# Nanobody design against a PqqD family protein

The target was a PqqD family protein from Lachnospiraceae.

Target sequence: METCRRVKIAVRRHVMYKRRERPYQKIKNDTRTLVLAGDQKSIIILNETAFVIWETCDGLNLRELVKKILELYKLPEEEYQATIENDCQNILTYLAENGLIKEYH

Starting nanobody, numbered sequentially: EVKLVESGGGLVQPGGSLRLSCAASGSTSNIDVMGWYRQTPGKQRDLVADIILRVIKNYGDSVKGRFTISRDNTKNTVYLQMNSLKPEDTAVYYCYGLSIGGRDYWGQGTQVTVSS

Co-folded model of the target and the binder:
Amino acid sequence: METCRRVKIAVRRHVMYKRRERPYQKIKNDTRTLVLAGDQKSIIILNETAFVIWETCDGLNLRELVKKILELYKLPEEEYQATIENDCQNILTYLAENGLIKEYH
Amino acid sequence: EVKLVESGGGLVQPGGSLRLSCAASGSTSNIDVMGWYRQTPGKQRDLVADIILRVIKNYGDSVKGRFTISRDNTKNTVYLQMNSLKPEDTAVYYCYGLSIGGRDYWGQGTQVTVSS
């Protein structure tokens, strides 16, 4: 288990993300967004953070994305980079599973 | 599923302090927003404070400078430290969680009463 986890971490540091254009509609008086998933059949919901990451991730790897997110919220990279990295990865995984981004090297 | 359990409410005099706790359990890996809303009778729930991605904190205007939200990432627990309490802070306080996919979760609520 530890060896498998370490291999997954190393591979993901080299992964880049490509944003996929999908129809979406922000929900009135709400922070959430409805999005047509990549299967062109399913409607999924993104919370505000997931939407921001979807709009921001194009052409970036995980570390670059976290840096941009921290800059957007005016937080110092040195202090917070590692703290939010796993949560950002969870969001990117959700986006990829629903066809909103592609992973590449 | 996610369960949210609040504690720490009660009766306090104006100017006093309380600390609320909310423990999250269950499938919490996709919960990236946790926080607190409050509700008085006849009104909608209002945002008190939340924390996004474990680090980004937001506060309602009426509580800025008096309330502090924090999170213990090892226990999936958020805290609301409420200082300089006023009668208008009297409400039921609800723990709130929001998943990446937009599913919201609510605690059962805990009463906070600020009265002489």
């Amino acid at each position: 288990m530890e060896t498998c986890r370490r291999v997954k971490i190393a591979v993901r540091r080299h992964v880049m993300y490509k944003r996929r254009e999908r129809p979406y509609q922000k929900i009135k008086n709400d922070t959430r967004t409805l999005v047509l998933a990549g299967d062109q059949k399913s409607i999924i919901i993104l919370n505000e953070t997931a939407f921001v990451i979807w709009e921001t991730c194009d052409g970036l790897n995980l570390r670059e994305l976290v840096k941009k997110i921290l800059e957007l919220y005016k937080l110092p990279e040195e202090e917070y980079q590692a703290t939010i990295e796993n949560d950002c990865q969870n969001i990117l995984t959700y986006l990829a599973e629903n066809g909103l981004i592609k992973e590449y090297h | 599923e996610v369960k949210l359990v609040e504690s720490g409410g009660g009766l306090v005099q104006p100017g006093g302090s309380l600390r609320l706790s909310c423990a999250a359990s269950g499938s919490t890996s996709n919960i990236d927003v946790m926080g607190w809303y409050r509700q008085t009778p006849g009104k909608q729930r209002d945002l008190v404070a939340d924390i996004i991605l474990r680090v980004i904190k937001n506060y309602g205007d009426s509580v800025k400078g008096r309330f502090t939200i924090s999170r213990d990432n090892t226990k999936n627990t958020v805290y609301l430290q409420m200082n300089s309490l006023k009668p208008e802070d009297t409400a039921v306080y609800y723990c709130y969680g929001l998943s990446i996919g937009g599913r919201d979760y609510w605690g059962q609520g805990t009463q906070v009463t600020v009265s002489s």

All structures and binding effects here are computed estimates that would need confirming by experiment.

## 1. S99R

The first candidate was S99R: predicted binding worsened greatly. Ser99 in CDR3 had made a backbone hydrogen bond to target Asn47, but with arginine no reliable complex emerged. The much larger side chain may not have fitted. The starting design remained the reference.

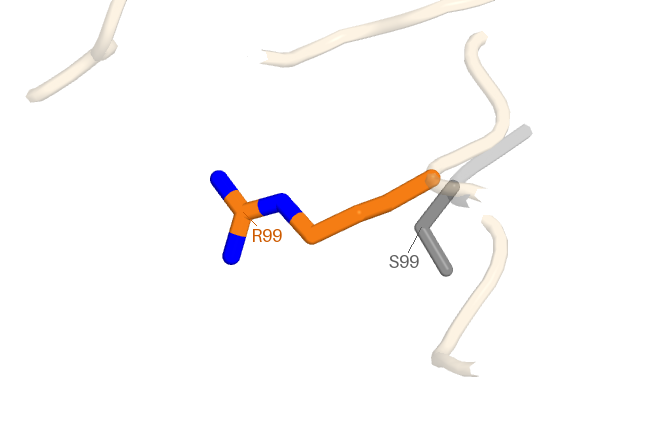
S99R overlaid on the earlier pose, with the old side chain gray, the new one orange and no target residue (blue elsewhere) near enough to draw. In every panel, a dashed line is a polar contact in that particular model; the text goes by what most predictions agree on, which may be fewer bonds.

## 2. L53F/R54H

The L53F/R54H variant was predicted to lose much of its affinity. In CDR2, Leu53 had rested against target Thr49, Ile84 and Asp87, while Arg54 formed a salt bridge with Asp87. The candidate had no dependable pose. Histidine, usually uncharged, would replace that bridge poorly, but neither swap was isolated.

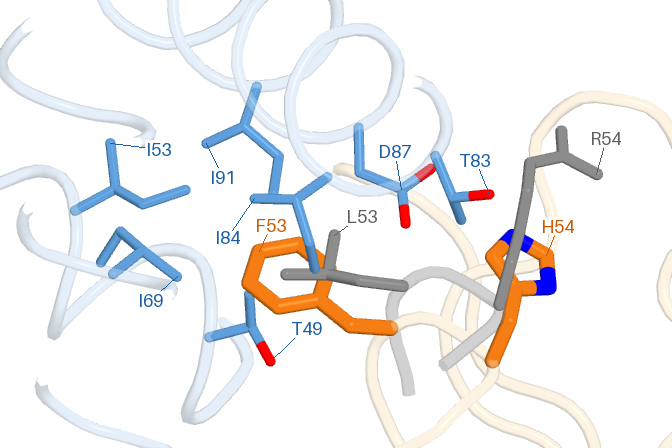
L53F/R54H with target Thr49, Ile84 and Asp87.

## 3. L53I

L53I vs. the reference: predicted far weaker. No convincing complex formed. Isoleucine is as hydrophobic as leucine but branches nearer the backbone, so shape probably mattered against the target's helices.

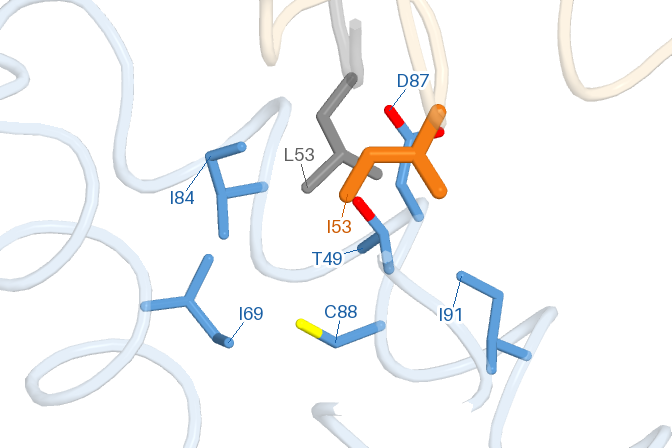
L53I with target Thr49, Ile84 and Ile91.

## 4. G101L

Next came G101L, and predicted binding worsened. Gly101 in CDR3 had grazed target Ile45 and Tyr94, and leucine only brushed Ile44, Ile45, Leu46 and Asn98. New hydrogen bonds from binder Asn30 and Asp32 to target Tyr94 and Thr49, respectively, did not compensate. The loop may have needed glycine's flexibility.

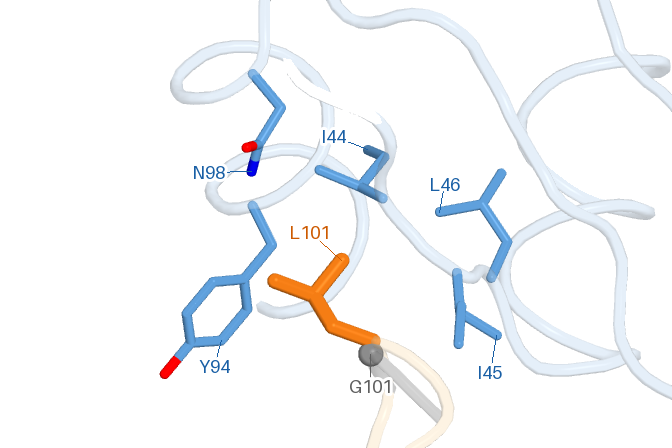
G101L with target Ile44, Ile45, Leu46 and Tyr94.

## 5. N30S/I100V

The N30S/I100V variant was expected to keep roughly the reference's affinity. Ser30 in CDR1 gave up a faint contact with target Asn90. Val100 in CDR3 also lost Asn90, but kept the backbone bond to Asn47 and the packing against Ile91 and Tyr94. Binder Leu98 gained contact with target Arg32, while binder Ile52 left Thr49. Neither swap was kept.

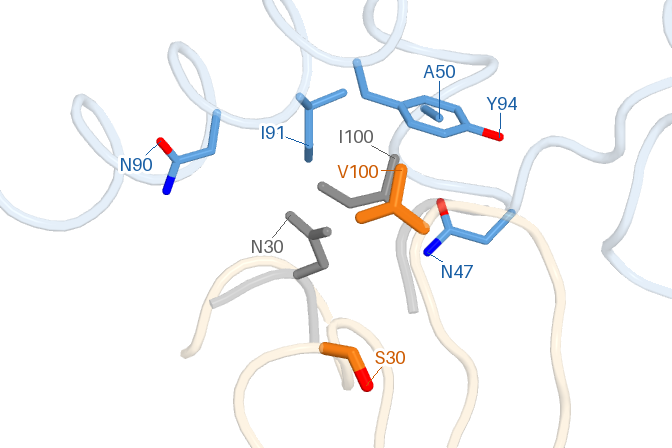
N30S/I100V with target Asn47, Asn90, Ile91 and Tyr94.

## 6. D32R/L98I

D32R/L98I vs. the reference: predicted far weaker. Asp32 in CDR1 had hydrogen-bonded to target Asn47, and Leu98 in CDR3 had leaned on the same residue. The candidate could not be placed reliably, and either arginine's bulk and opposite charge or isoleucine's branching could have been responsible.

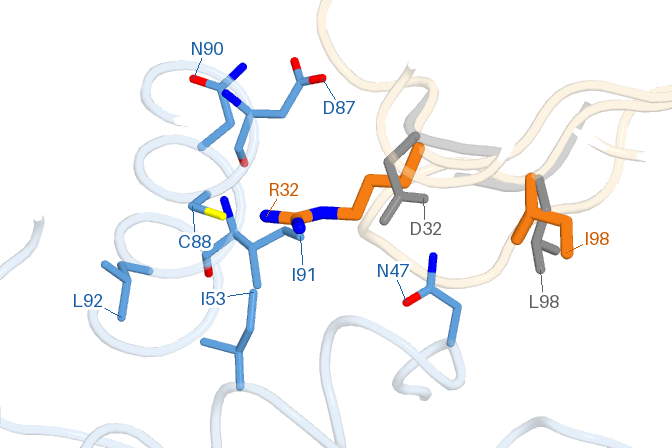
D32R/L98I overlaid on the earlier pose, with target Asn47, Asp87 and Ile91.

## 7. D32N/D104E

With D32N/D104E, predicted binding improved. Binder Asn32 kept the hydrogen bond to target Asn47 while shedding a negative charge. The longer Glu104 in CDR3 kept the salt bridge to target Arg32 and also packed against it. Either swap could have helped, and both entered the new reference.

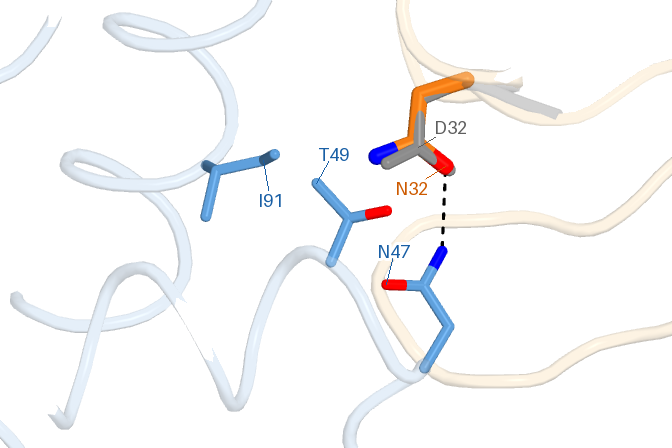
D32N with target Asn47, Thr49 and Ile91.

## 8. I100V

The I100V variant was predicted to lose affinity. Valine again held target Asn47, Ile91 and Tyr94 but fell short of Asn90, suggesting that isoleucine's extra carbon filled useful space. In candidate 5, N30S or the different background may have masked this cost.

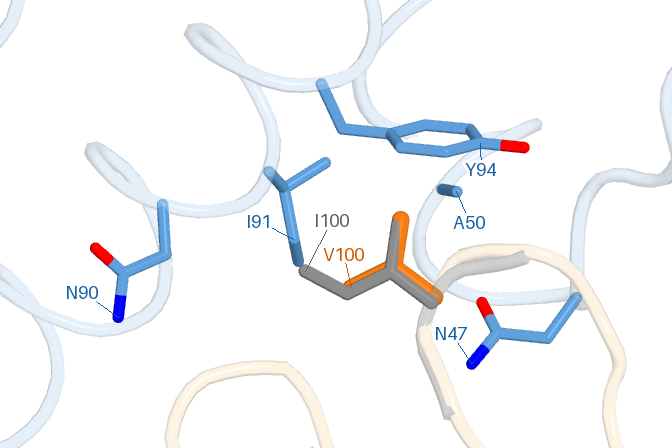
I100V with target Asn47, Asn90, Ile91 and Tyr94.

## 9. I52R

I52R vs. the reference: predicted stronger. Ile52 in CDR2 had lain against target Thr49, whereas arginine formed a salt bridge with Glu48. Binder Asn32 gained a hydrogen bond to Thr49, and binder Leu53 reached target Tyr73, so the benefit may have come partly from neighbors settling. This became the reference.

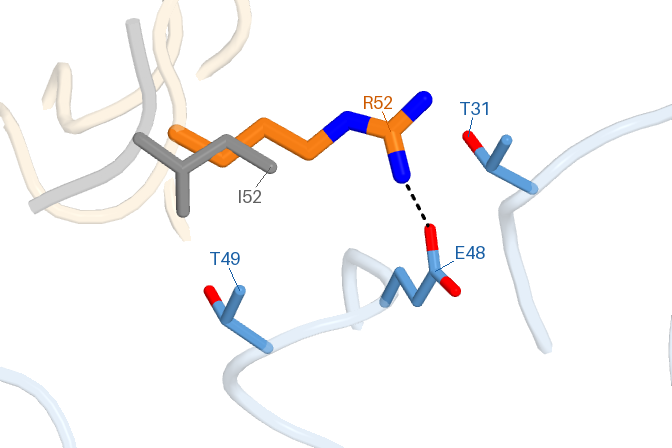
I52R with target Thr31, Glu48 and Thr49.

## 10. L53F

For L53F alone, predicted binding improved. The ring kept leucine's contacts with target Thr49, Tyr73, Ile84 and Asp87 and added target Ile53, Ile69 and Ile91, apparently filling a hydrophobic pocket between helices. Binder Asn32 also gained a hydrogen bond and packing with Asp87. The swap was carried forward. Candidate 2's loss therefore pointed toward R54H, although the background had changed.

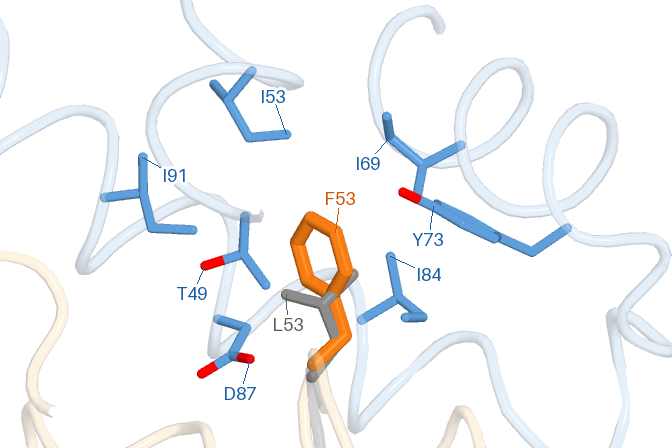
L53F with target Ile53, Ile69, Tyr73, Ile84 and Ile91.

## 11. N32G/F53W

The N32G/F53W variant was expected to lose much of its affinity. No trustworthy pose was found. Glycine removed the binder side chain that had hydrogen-bonded to target Asn47, Thr49 and Asp87, while tryptophan put a larger ring at the pocket. Their effects could not be separated.

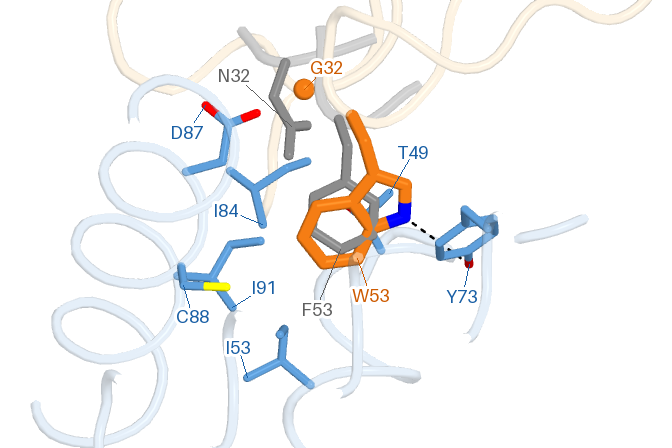
N32G/F53W with target Thr49, Tyr73, Asp87 and Ile91.

## 12. F53W/R54K

F53W/R54K vs. the reference: predicted weaker. Trp53 kept phenylalanine's contacts, added target Val52 and hydrogen-bonded to Tyr73, so the modelled pocket could hold it. Lys54, however, lost the salt bridge to target Asp87 and only skimmed the helix. That loss was a plausible cause, though a cost from tryptophan was not excluded.

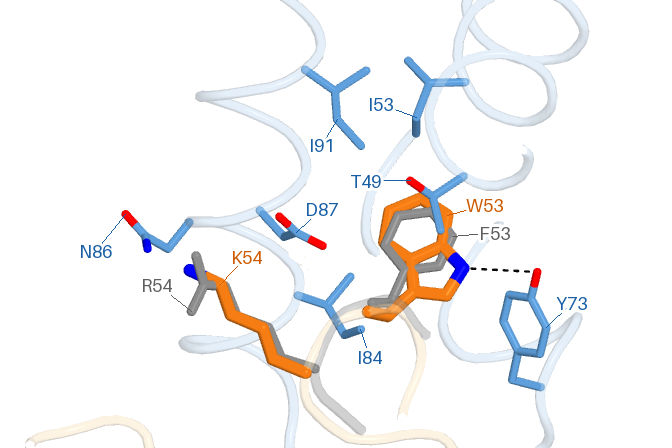
F53W/R54K with target Tyr73, Ile84, Asn86 and Asp87.

## 13. R52S

Under R52S, predicted binding held about level. Serine lost the salt bridge and made only glancing contact with target Glu48 and Thr49. The bridge thus seemed dispensable, and candidate 9 may have gained more from removing isoleucine. Arg52 stayed in the reference.

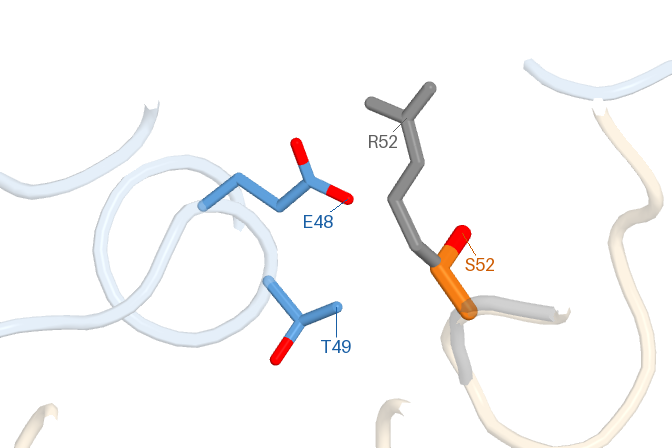
R52S with target Glu48 and Thr49.

## 14. R52K/I100Q

The R52K/I100Q variant was predicted to lose affinity. Lys52 preserved the bridge to target Glu48. Gln100 still met target Asn47, Ile91 and Tyr94, but traded packing on Asn90 for a hydrogen bond to its backbone. Binder Asn32 lost target Asp87, and Phe53 lost Ile91. Since position 52 had tolerated serine, polar glutamine on a hydrophobic patch was the likelier cause.

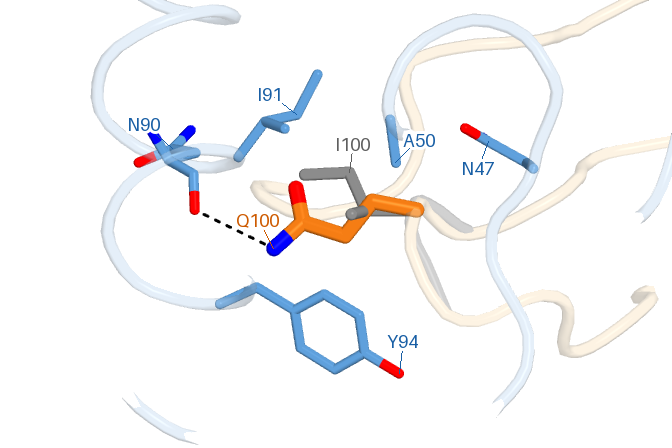
I100Q with target Asn47, Asn90, Ile91 and Tyr94.

## 15. R54P

R54P vs. the reference: predicted far weaker. Proline gave up target Thr83 and the Asp87 salt bridge, lying instead against Tyr73, Leu75 and Ile84. Binder Val55 gained Leu75, but Asn32 lost its hydrogen bonds to Thr49 and Asp87. Proline probably reshaped CDR2 as well as removing the charge.

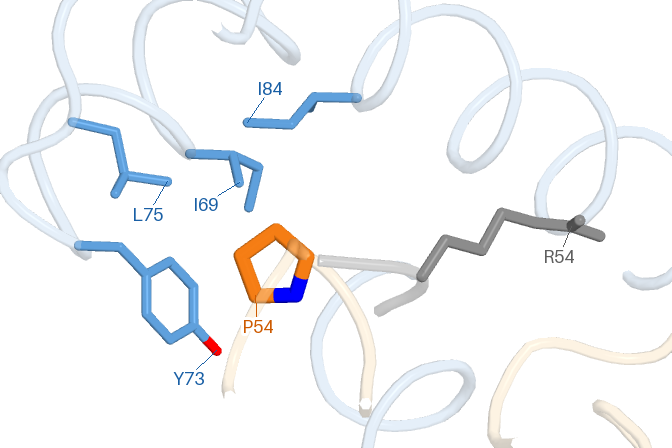
R54P with the old binder overlaid on the new pose, showing target Ile69, Tyr73, Leu75 and Ile84.

## 16. F53K

With F53K, predicted binding worsened greatly. No credible pose remained. Lysine would have put a charge among the target isoleucines that surrounded the phenylalanine ring, a likely reason for the loss.

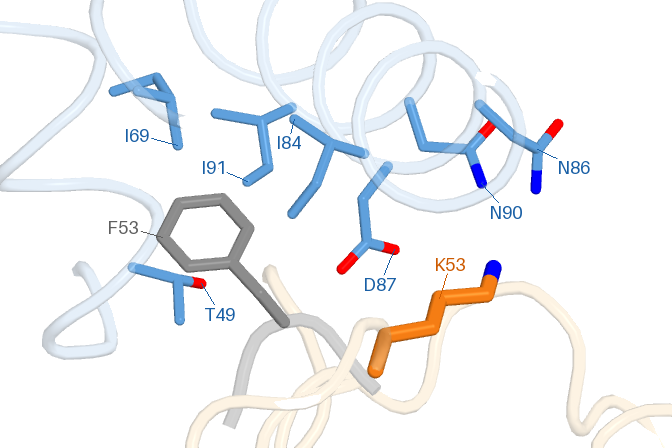
F53K overlaid on the earlier pose, with target Ile69, Ile84, Asp87 and Ile91.

## What the predictions favored

The best design was candidate 10, carrying D32N/I52R/L53F/D104E, and it was predicted to bind far better than the start.

Final sequence: EVKLVESGGGLVQPGGSLRLSCAASGSTSNINVMGWYRQTPGKQRDLVADIRFRVIKNYGDSVKGRFTISRDNTKNTVYLQMNSLKPEDTAVYYCYGLSIGGREYWGQGTQVTVSS

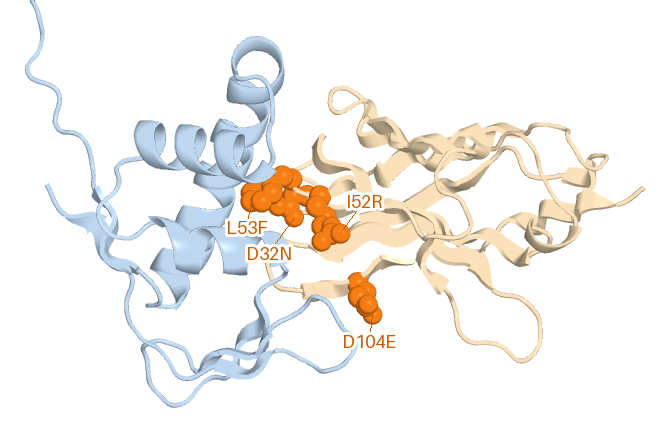
The final complex, with the target pale blue, the binder pale orange and the changed side chains as orange spheres.

The predictions favored phenylalanine at binder position 53, in the pocket lined by target Ile53, Ile69, Tyr73, Ile84 and Ile91. Beside it they favored Arg54 paired with target Asp87, and every candidate that replaced this arginine fared worse. Position 52 was looser, with arginine and serine about equal.

In CDR3, the models preferred hydrophobic Ile100 against target Asn90, Ile91 and Tyr94, with backbone bonds from Ser99 and Ile100 to Asn47. Neutral, hydrogen-bonding Asn32 in CDR1 and acidic Glu104 facing target Arg32 were favored as a pair.

The predictions argued against isoleucine or lysine at binder position 53, proline at 54, shortening Ile100, and bulky replacements for Ser99 or Gly101. Less certainly, because they came with other swaps, they disfavored glutamine at 100 and arginine or glycine at 32.